Q: How does a binder cover a helical surface where exposed aromatic and aliphatic side chains sit beside charged ones? That is the problem at this site on a Bacteroidota co-chaperone DjlA N-terminal domain-containing protein.

The target is: MGLFDKVFKSAPSGDEKFTQQESFAAVALAVAGADGSVSTQEWNSIVTYIRRLRIYDNFSGPAFDKLFDKLFSKLKKEGPGALVDAAKDGLGDDLKMTAFACAVDIALADGVLEDDEKDIINQLAEALAVDEKTAISIIEVMIIKNKC

The starting antibody Fv is: VH: EVQLQESGPSLVKPSQTLSLTCSVTGDSLFGLSRSWIRKFPGNKLEYMGYIFFLGDTDYHPSLKSRISITRDTSKNQHYLQLSSVTTEDTATYYCANGSRGYWGEGTLVTVSA VL: DIVLTQSPATLSVTPGDSVSLSCRASQSIENDLHWYQQKSHESPRLLIKYESELLSGIPSRFSGSGSGTDFTLSINSVETEDFGMYFCQQDFSDFYTFGGGTKLEIK

Predicted complex (target, then binder):
């Protein structure tokens, strides 16, 4: 897998591994954009999380524009699963549970998990190595949180 | 797909405040920075400033004393106010969303007595 | 402020000619240089982002090159639809700036 990426797609100007900042935002956007569009509520949820995360403390507005320009382009061309695949190696272990929990919270922003969002959440749990018991617990808590 | 549209007066008197609204429809814009650009007679483009998705603003240094960019995310709108206008502010005003790709149609604003 | 200097101010050419438009930055902007086309009575249209990435739907006769301070937009075999204004724009700094433009006109 990785070796063949180097042979076939990893020319000297090939894709770099996602940073931690790119990976977290990619996970959030993958869930929000699971059906091909992002609602205002889902976008506001992403903004809310970004404002609170210390990994973005030194990001300027232009840096966020460039980050999301890259991620929206990938989402549009390759779909939300590609964002998850690109992000899985860029998250430190200490952020994997955080990213999963935030993704579930974002998916519940309008109170309902759509089938596309369920599929991406399942893919995300696998990619981030979140065990089934923990994933179910996080989902149950986020359903409780989003009741109102 | 995504459409941006400027609205506001086409004629403003010197010393008054120019106020414009940018409305976004199609709602595939993702709350990135919102900006205003103007094109003077003679085809010179000037980036006036923007408001970032976190709410902070940054303005062209020549305009800092007279410009305000604000937004209402619930209406998917952003606004330009340019105070103390002169005839040199006569231009076509464009709103934009994101770093580069989505521009409104532009609106000509003439400043004259 | 980062100043972008475009040259020449005007290019008069015959369809079929190949042209190069220059944009020079007052300091290094890495590859954060973008090219727009603006025809009469139209909004600017993004052609190339990040120095050399051609947008989908833009003809392959357009290409971009350069880095740092010196950038070039090339049009191989100009077509009648290509006449208009061309602007470079940088977003390396928080203050996005435009070049003064190059008018591509029929000879």
């Amino acid at each position: 897998m990785g070796l063949f990426d180097k042979v076939f797609k990893s020319a000297p100007s090939g894709d770099e591994k996602f940073t931690q900042q790119e990976s977290f935002a990619a996970v959030a956007l993958a869930v929000a954009g699971a059906d091909g569009s992002v609602s205002t509520q889902e976008w506001n949820s992403i903004v809310t999380y970004i404002r609170r995360l210390r990994i973005y403390d030194n990001f300027s507005g232009p840096a966020f524009d460039k980050l999301f320009d890259k991620l929206f382009s990938k989402l549009k061309k390759e779909g939300p699963g590609a964002l998850v695949d690109a992000a899985k190696d860029g998250l430190g272990d200490d952020l994997k549970m955080t990213a999963f929990a935030c993704a579930v919270d974002i998916a519940l922003a309008d109170g309902v998990l759509e089938d596309d969002e369920k599929d991406i959440i399942n893919q995300l749990a696998e990619a981030l190595a979140v065990d089934e018991k923990t994933a179910i617990s996080i989902i149950e808590v986020m359903i409780i949180k989003n009741k109102c | 797909e995504v459409q941006l549209q400027e609205s506001g007066p086409s004629l403003v008197k010197p010393s008054q405040t120019l106020s414009l609204t940018c409305s976004v429809t199609g709602d595939s814009l993702f709350g990135l920075s919102r900006s205003w650009i103007r094109k003077f007679p003679g085809n010179k483009l000037e980036y006036m400033g923007y408001i970032f998705f976190l709410g902070d603003t940054d303005y062209h240094p020549s305009l800092k004393s007279r410009i305000s960019i604000t937004r209402d995310t619930s209406k998917n709108q952003h606004y330009l106010q340019l105070s103390s206008v002169t005839t040199e502010d006569t231009a076509t005003y464009y709103c934009a969303n994101g770093s580069r790709g989505y521009w409104g149609e532009g609106t000509l604003v003439t400043v004259s007595a | 402020d980062i100043v972008l200097t475009q040259s020449p101010a005007t290019l008069s050419v015959t369809p079929g000619d190949s042209v190069s438009l220059s944009c020079r930055a007052s300091q290094s902007i890495e590859n954060d240089l973008h090219w727009y086309q603006q025809k009469s009575h139209e909004s600017p249209r993004l052609l190339i982002k990040y120095e050399s990435e051609l947008l989908s739907g833009i003809p392959s006769r357009f290409s971009g090159s350069g880095s740092g301070t010196d950038f070039t937009l090339s049009i191989n075999s100009v077509e009648t639809e290509d006449f208009g204004m061309y602007f470079c724009q940088q977003d390396f700094s928080d203050f996005y700036t435009f070049g003064g433009g190059t008018k591509l006109e029929i000879k």

A: It has to bury nonpolar surface without stranding charges. The structures and binding effects here are a model's presumably reasonable guesses, not measurements. H: and L: mark the binder's heavy and light chains, numbered sequentially, and unprefixed residues are the target's. Each candidate is compared with its parent, the best design so far.

Q: What does H:S33->Y + H:F52->N + H:S99->K do?

A: Predicted affinity is far lower. In the parent, H:S33 hydrogen-bonds to D65 and H:F52 lies against G61 and P62. The candidate cannot be placed reliably, so no single substitution can be blamed.

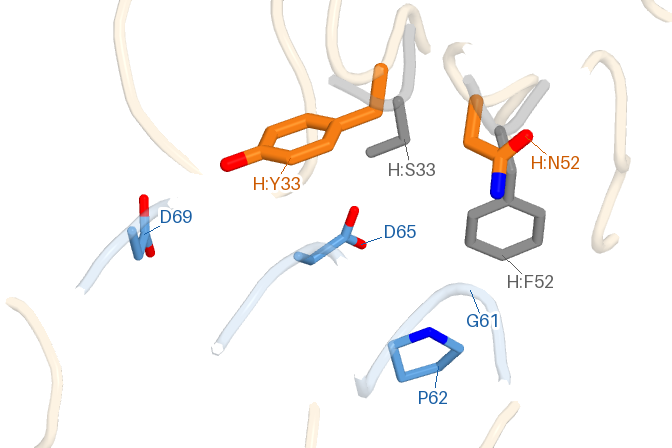
H:S33->Y and H:F52->N near G61, P62, D65 and D69, with old side chains gray, new ones orange and target residues blue. The close-ups each come from a single predicted structure, whose polar contacts are dashed; the discussion ignores those that don't recur across predictions.

Q: And H:L32->F + L:D91->E?

A: Predicted affinity is about the same, so the parent stays. In a shifted pose, H:F32 keeps leucine's contact with W43 but not F68, and L:E91 loses the backbone hydrogen bond to K66. New contacts, including H:L29 against F72, may compensate.

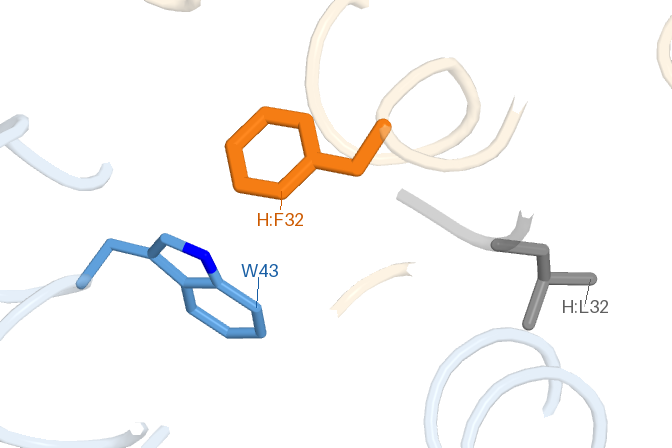
H:L32->F beside W43, with the parent overlaid on the new pose.

Q: What about H:F30->P + H:R100->L?

A: Predicted affinity hardly changes. Proline gives up V38 and F72 but keeps W43, adding a backbone hydrogen bond to it, while H:L29 takes over F72. The salt bridge from H:R100 to D69 disappears, suggesting it is dispensable.

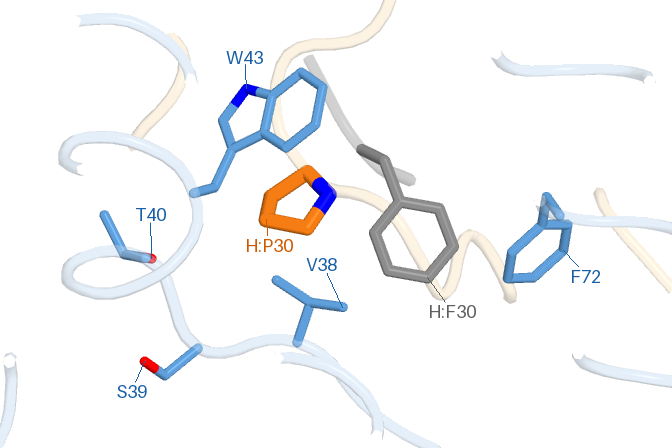
H:F30->P with V38, W43 and F72.

Q: How does H:S33->E + L:Y50->D fare?

A: It has lower predicted affinity. The hydrogen bonds from H:S33 to D65 vanish, and the pose shifts, taking H:F53 off V47 and I50. Both acids replace residues near D65 or D69, so repulsion is plausible.

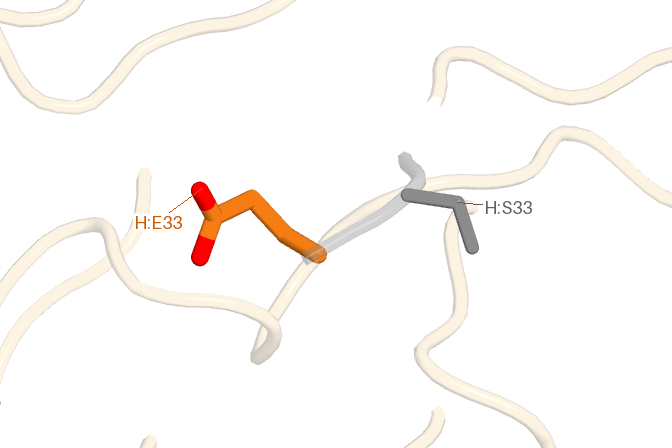
H:S33->E, with the parent overlaid on the new pose.

Q: And H:D27->Y + H:S33->K?

A: Predicted affinity is much lower, with no dependable pose. H:D27 has no stable target contact in the parent, so suspicion falls on lysine, which may fit poorly against D65 despite its opposite charge.

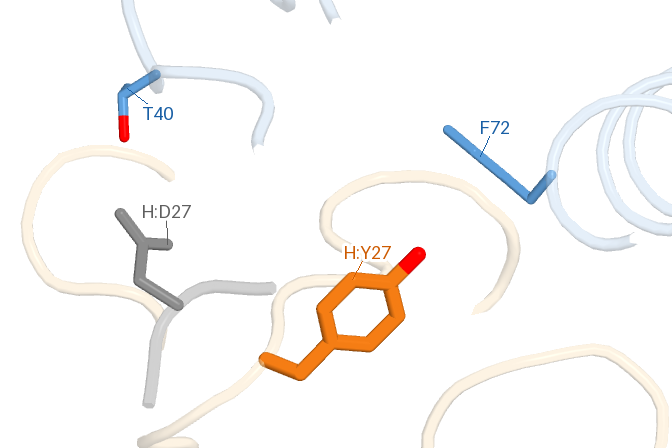
H:D27->Y near T40 and F72, with the candidate overlaid on the parent's pose.

Q: What follows from H:L32->E + H:L54->S + L:D94->H?

A: Far lower predicted affinity, and an uncertain placement. The parent's H:L32 touches W43 and F68, H:L54 touches R51, and L:D94 touches P62. Burying a carboxylate among those aromatics would probably be costly, though the other substitutions may contribute.

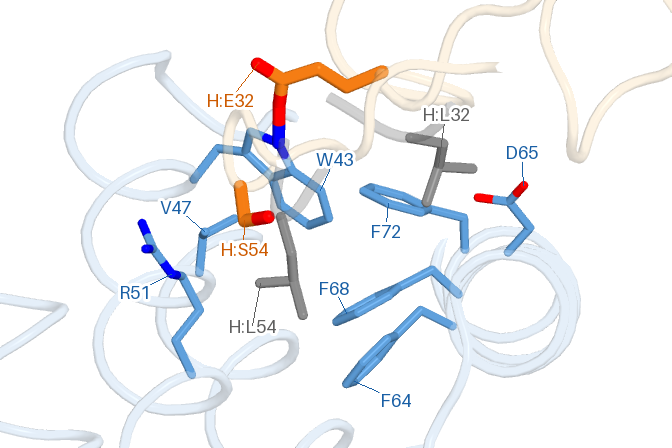
H:L32->E and H:L54->S with W43, V47, R51 and F68.

Q: What about H:G31->M + H:S33->Y + L:D91->A?

A: Predicted affinity stays level. H:Y33 rests against D65, and H:S99 supplies a hydrogen bond to it instead, so tyrosine can be accommodated here. L:A91 retains the bond to K66, which uses the backbone, while H:M31 makes no lasting contact.

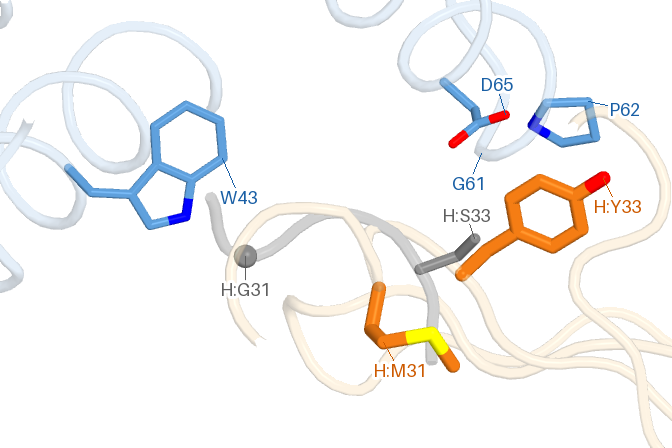
H:S33->Y and H:G31->M with W43, G61, P62 and D65.

Q: And H:G55->L + H:R100->Y?

A: Predicted affinity is far lower, and no trustworthy pose shows why. Tyrosine cannot form arginine's salt bridge to D69, but neither can the tolerated leucine. Perhaps the ring fits badly, or CDR-H2 needs the flexibility of H:G55.

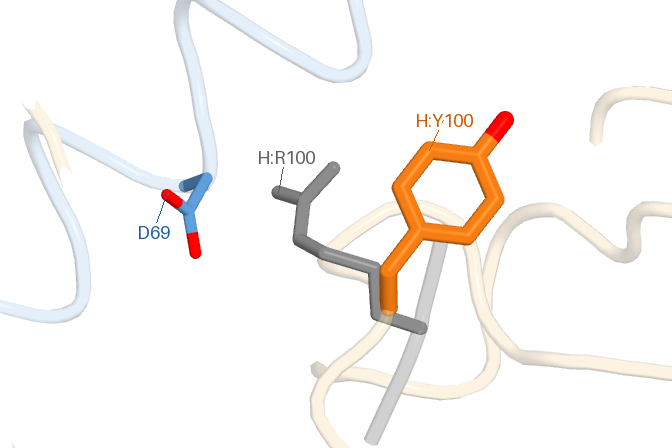
H:R100->Y beside D69.

Q: What does H:L29->Y + H:L32->F + H:S99->I do?

A: Predicted affinity is higher, and this becomes the parent. H:F32 leaves W43 and spreads across D65, F68, D69 and F72. H:I99 rests on D69, whereas serine only grazes D65, and H:Y29 has no steady contact. Broader coverage of the helix may explain the gain, though the earlier neutral candidate with H:F32 suggests that context matters.

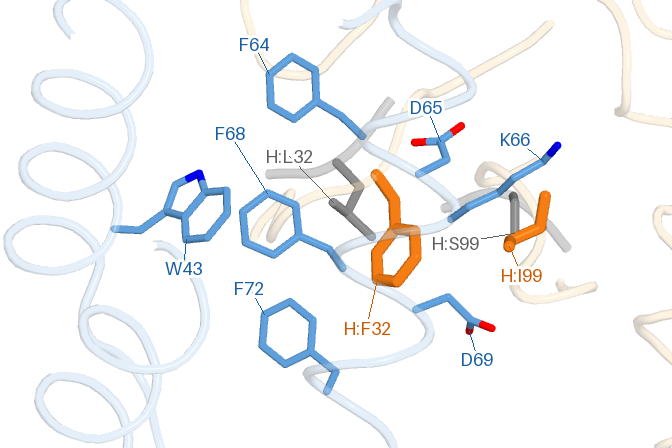
H:L32->F and H:S99->I with W43, D65, F68, D69 and F72.

Q: How about H:F30->V + L:Y50->W?

A: Predicted affinity is lower. Valine only brushes W43, where phenylalanine spans V38, W43 and F72, and L:W50 scarcely reaches D69. Lost nonpolar contact is a likely cause, and L:Y96 also loses its hydrogen bond to D65.

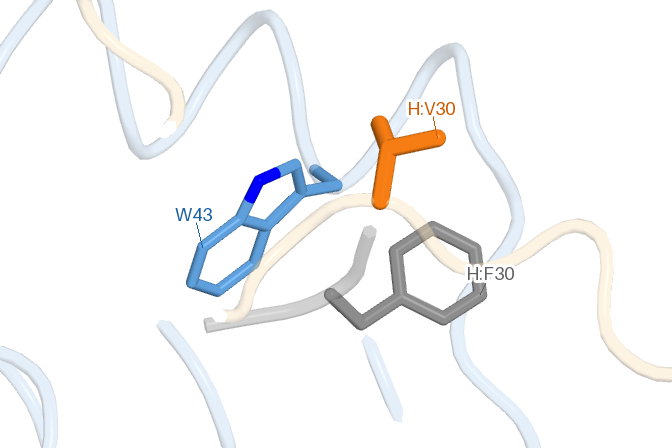
H:F30->V beside W43, with the parent overlaid on the new pose.

Q: And H:F30->S + H:L54->F + L:D94->Q?

A: This also lowers predicted affinity. Small, polar H:S30 largely vacates the same patch, and L:Q94 keeps P62 but loses the hydrogen bond to S60. H:F54 adds V47 to leucine's contacts, apparently too little to compensate.

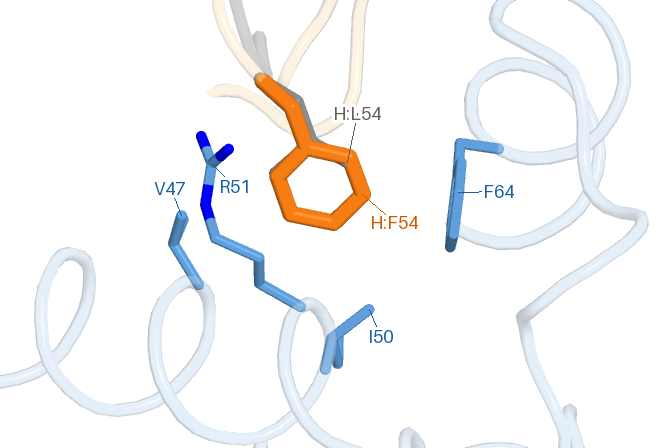
H:L54->F with V47, I50, R51 and F64.

Q: What happens with H:F30->I + H:S33->K?

A: Predicted affinity is far lower. Without a reliable pose, isoleucine's fit against W43 is unknown. Both candidates carrying H:K33 behave this way, which points to lysine as a poor replacement for the serine bonded to D65.

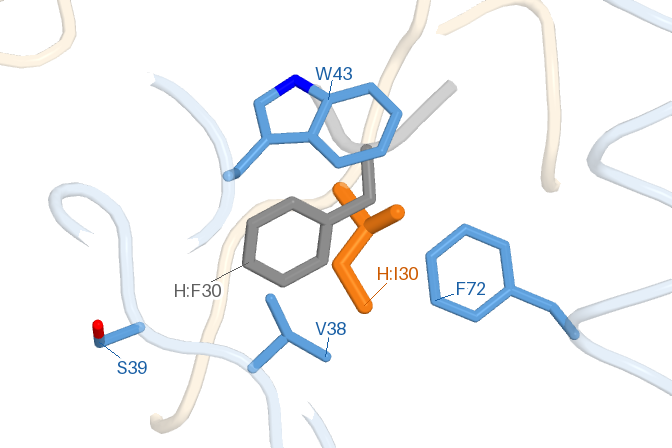
H:F30->I with V38, S39, W43 and F72.

Q: And H:L54->G + L:D94->I + L:Y96->H?

A: The result is much lower predicted affinity. Glycine loses leucine's packing against I50, R51 and F64, along with the backbone bond to R51. L:I94 and L:H96 lose hydrogen bonds to S60 and D65, respectively. These losses probably add up.

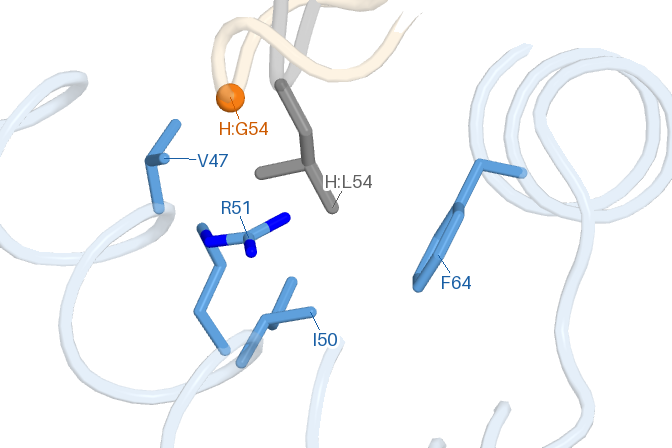
H:L54->G with V47, I50, R51 and F64.

Q: What about H:S33->T + H:L54->F + H:R100->L?

A: Predicted affinity is higher, and all three substitutions carry forward. Threonine still hydrogen-bonds to D65 and, with its extra methyl group, nestles against G61, P62 and D65. H:F54 covers V47 and R51, while H:L100 has no stable contact. The pose shifts, moving H:F32 from D69 and F72 onto W43, V47 and F64. Better nonpolar packing seems likely, but the credit cannot be divided.

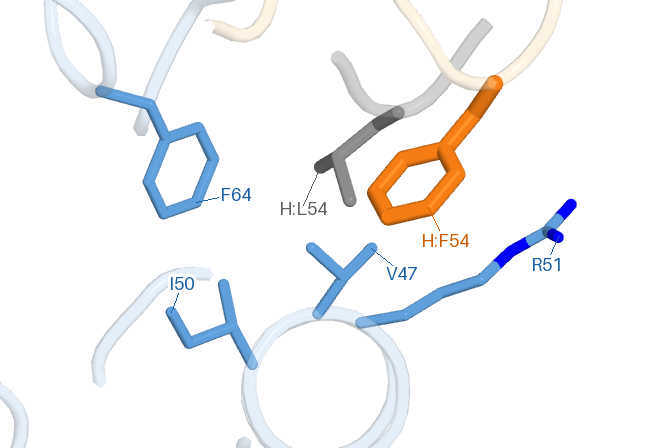
H:L54->F alongside V47, I50, R51 and F64.

Q: How does H:F30->P + L:D91->A compare?

A: Predicted affinity is essentially unchanged. Proline only grazes W43, but H:Y29 now meets W43 and F68, and H:S28 bonds to the backbone of V38, so the loop seems to compensate. L:A91 keeps the backbone bond to K66.

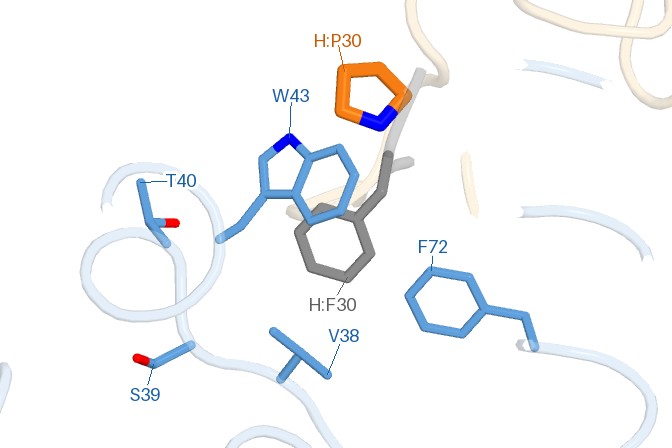
H:F30->P near V38, W43 and F72.

Q: And H:F30->P + L:D91->A + L:F92->Y?

A: Again predicted affinity is similar, and the parent stays. H:P30 and L:A91 scarcely reach W43 and K66, respectively, and L:Y92 loses a marginal contact with K66. New contacts from H:F32 to I50 and L:K49 to D69 may offset this.

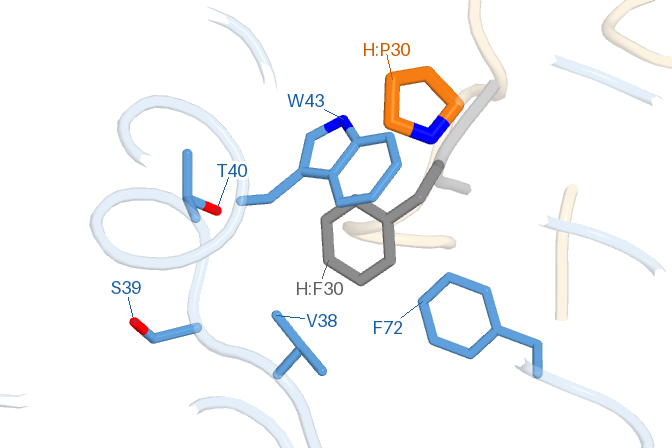
H:F30->P with V38, S39, T40, W43 and F72.

Q: What does H:F53->I + H:G101->Q do?

A: It gives higher predicted affinity, and both substitutions are kept. Isoleucine holds the same V47 contact, and H:Q101 makes no steady one. H:F52 gains S60 and H:F54 gains I50, perhaps because a smaller neighbor lets their rings settle, but the contacts explain this only partly.

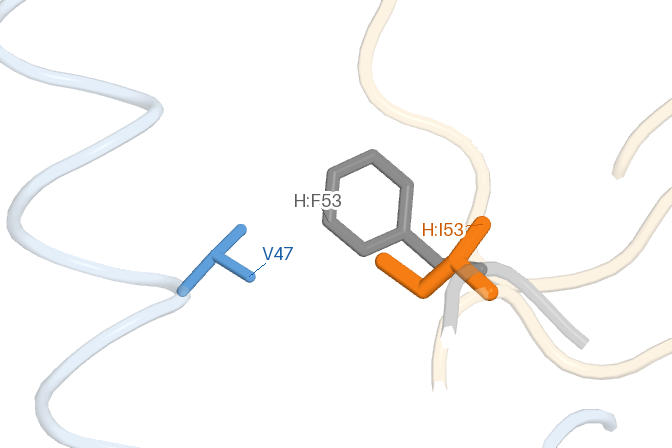
H:F53->I beside V47.

Q: Which design is best overall?

A: That one, with far higher predicted affinity than the start and a confidently modelled interface. It carries H:L29->Y + H:L32->F + H:S33->T + H:F53->I + H:L54->F + H:S99->I + H:R100->L + H:G101->Q.

Its sequence is: VH: EVQLQESGPSLVKPSQTLSLTCSVTGDSYFGFTRSWIRKFPGNKLEYMGYIFIFGDTDYHPSLKSRISITRDTSKNQHYLQLSSVTTEDTATYYCANGILQYWGEGTLVTVSA VL: DIVLTQSPATLSVTPGDSVSLSCRASQSIENDLHWYQQKSHESPRLLIKYESELLSGIPSRFSGSGSGTDFTLSINSVETEDFGMYFCQQDFSDFYTFGGGTKLEIK

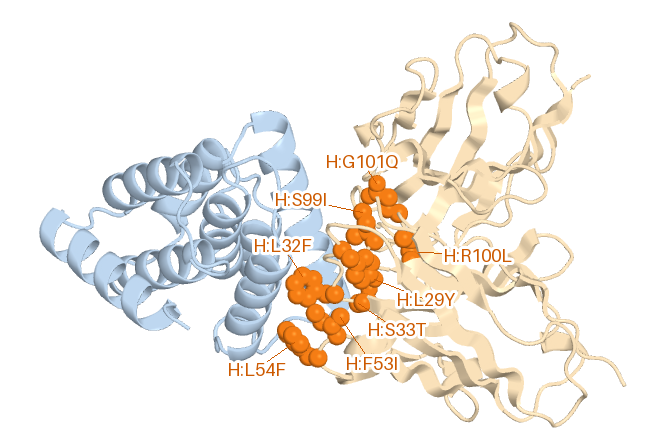
The final complex, with the target pale blue, the binder pale orange and changed side chains as orange spheres.

Q: So what does this target want from a binder?

A: The predictions favor a nonpolar heavy-chain core: H:F30 over W43 and F72, H:F32 among W43, V47, F64 and F68, H:F52 on G61 and F64, and H:I53 and H:F54 around V47. Beside it, H:T33 offers D65 a compact hydroxyl side chain, and H:I99 covers D65 and D69. The light chain supplies polar partners: L:D32 and L:D91 for K66, L:K49 for D69, L:E53 for K77 and L:D94 for S60. The charges of L:D91 and the original H:R100 appear dispensable.

Although the substitutions all come in groups, the predictions argue against charged side chains at H:32 or H:33, serine or glycine at H:54, and valine or serine at H:30, where proline is tolerated alongside new contacts nearby.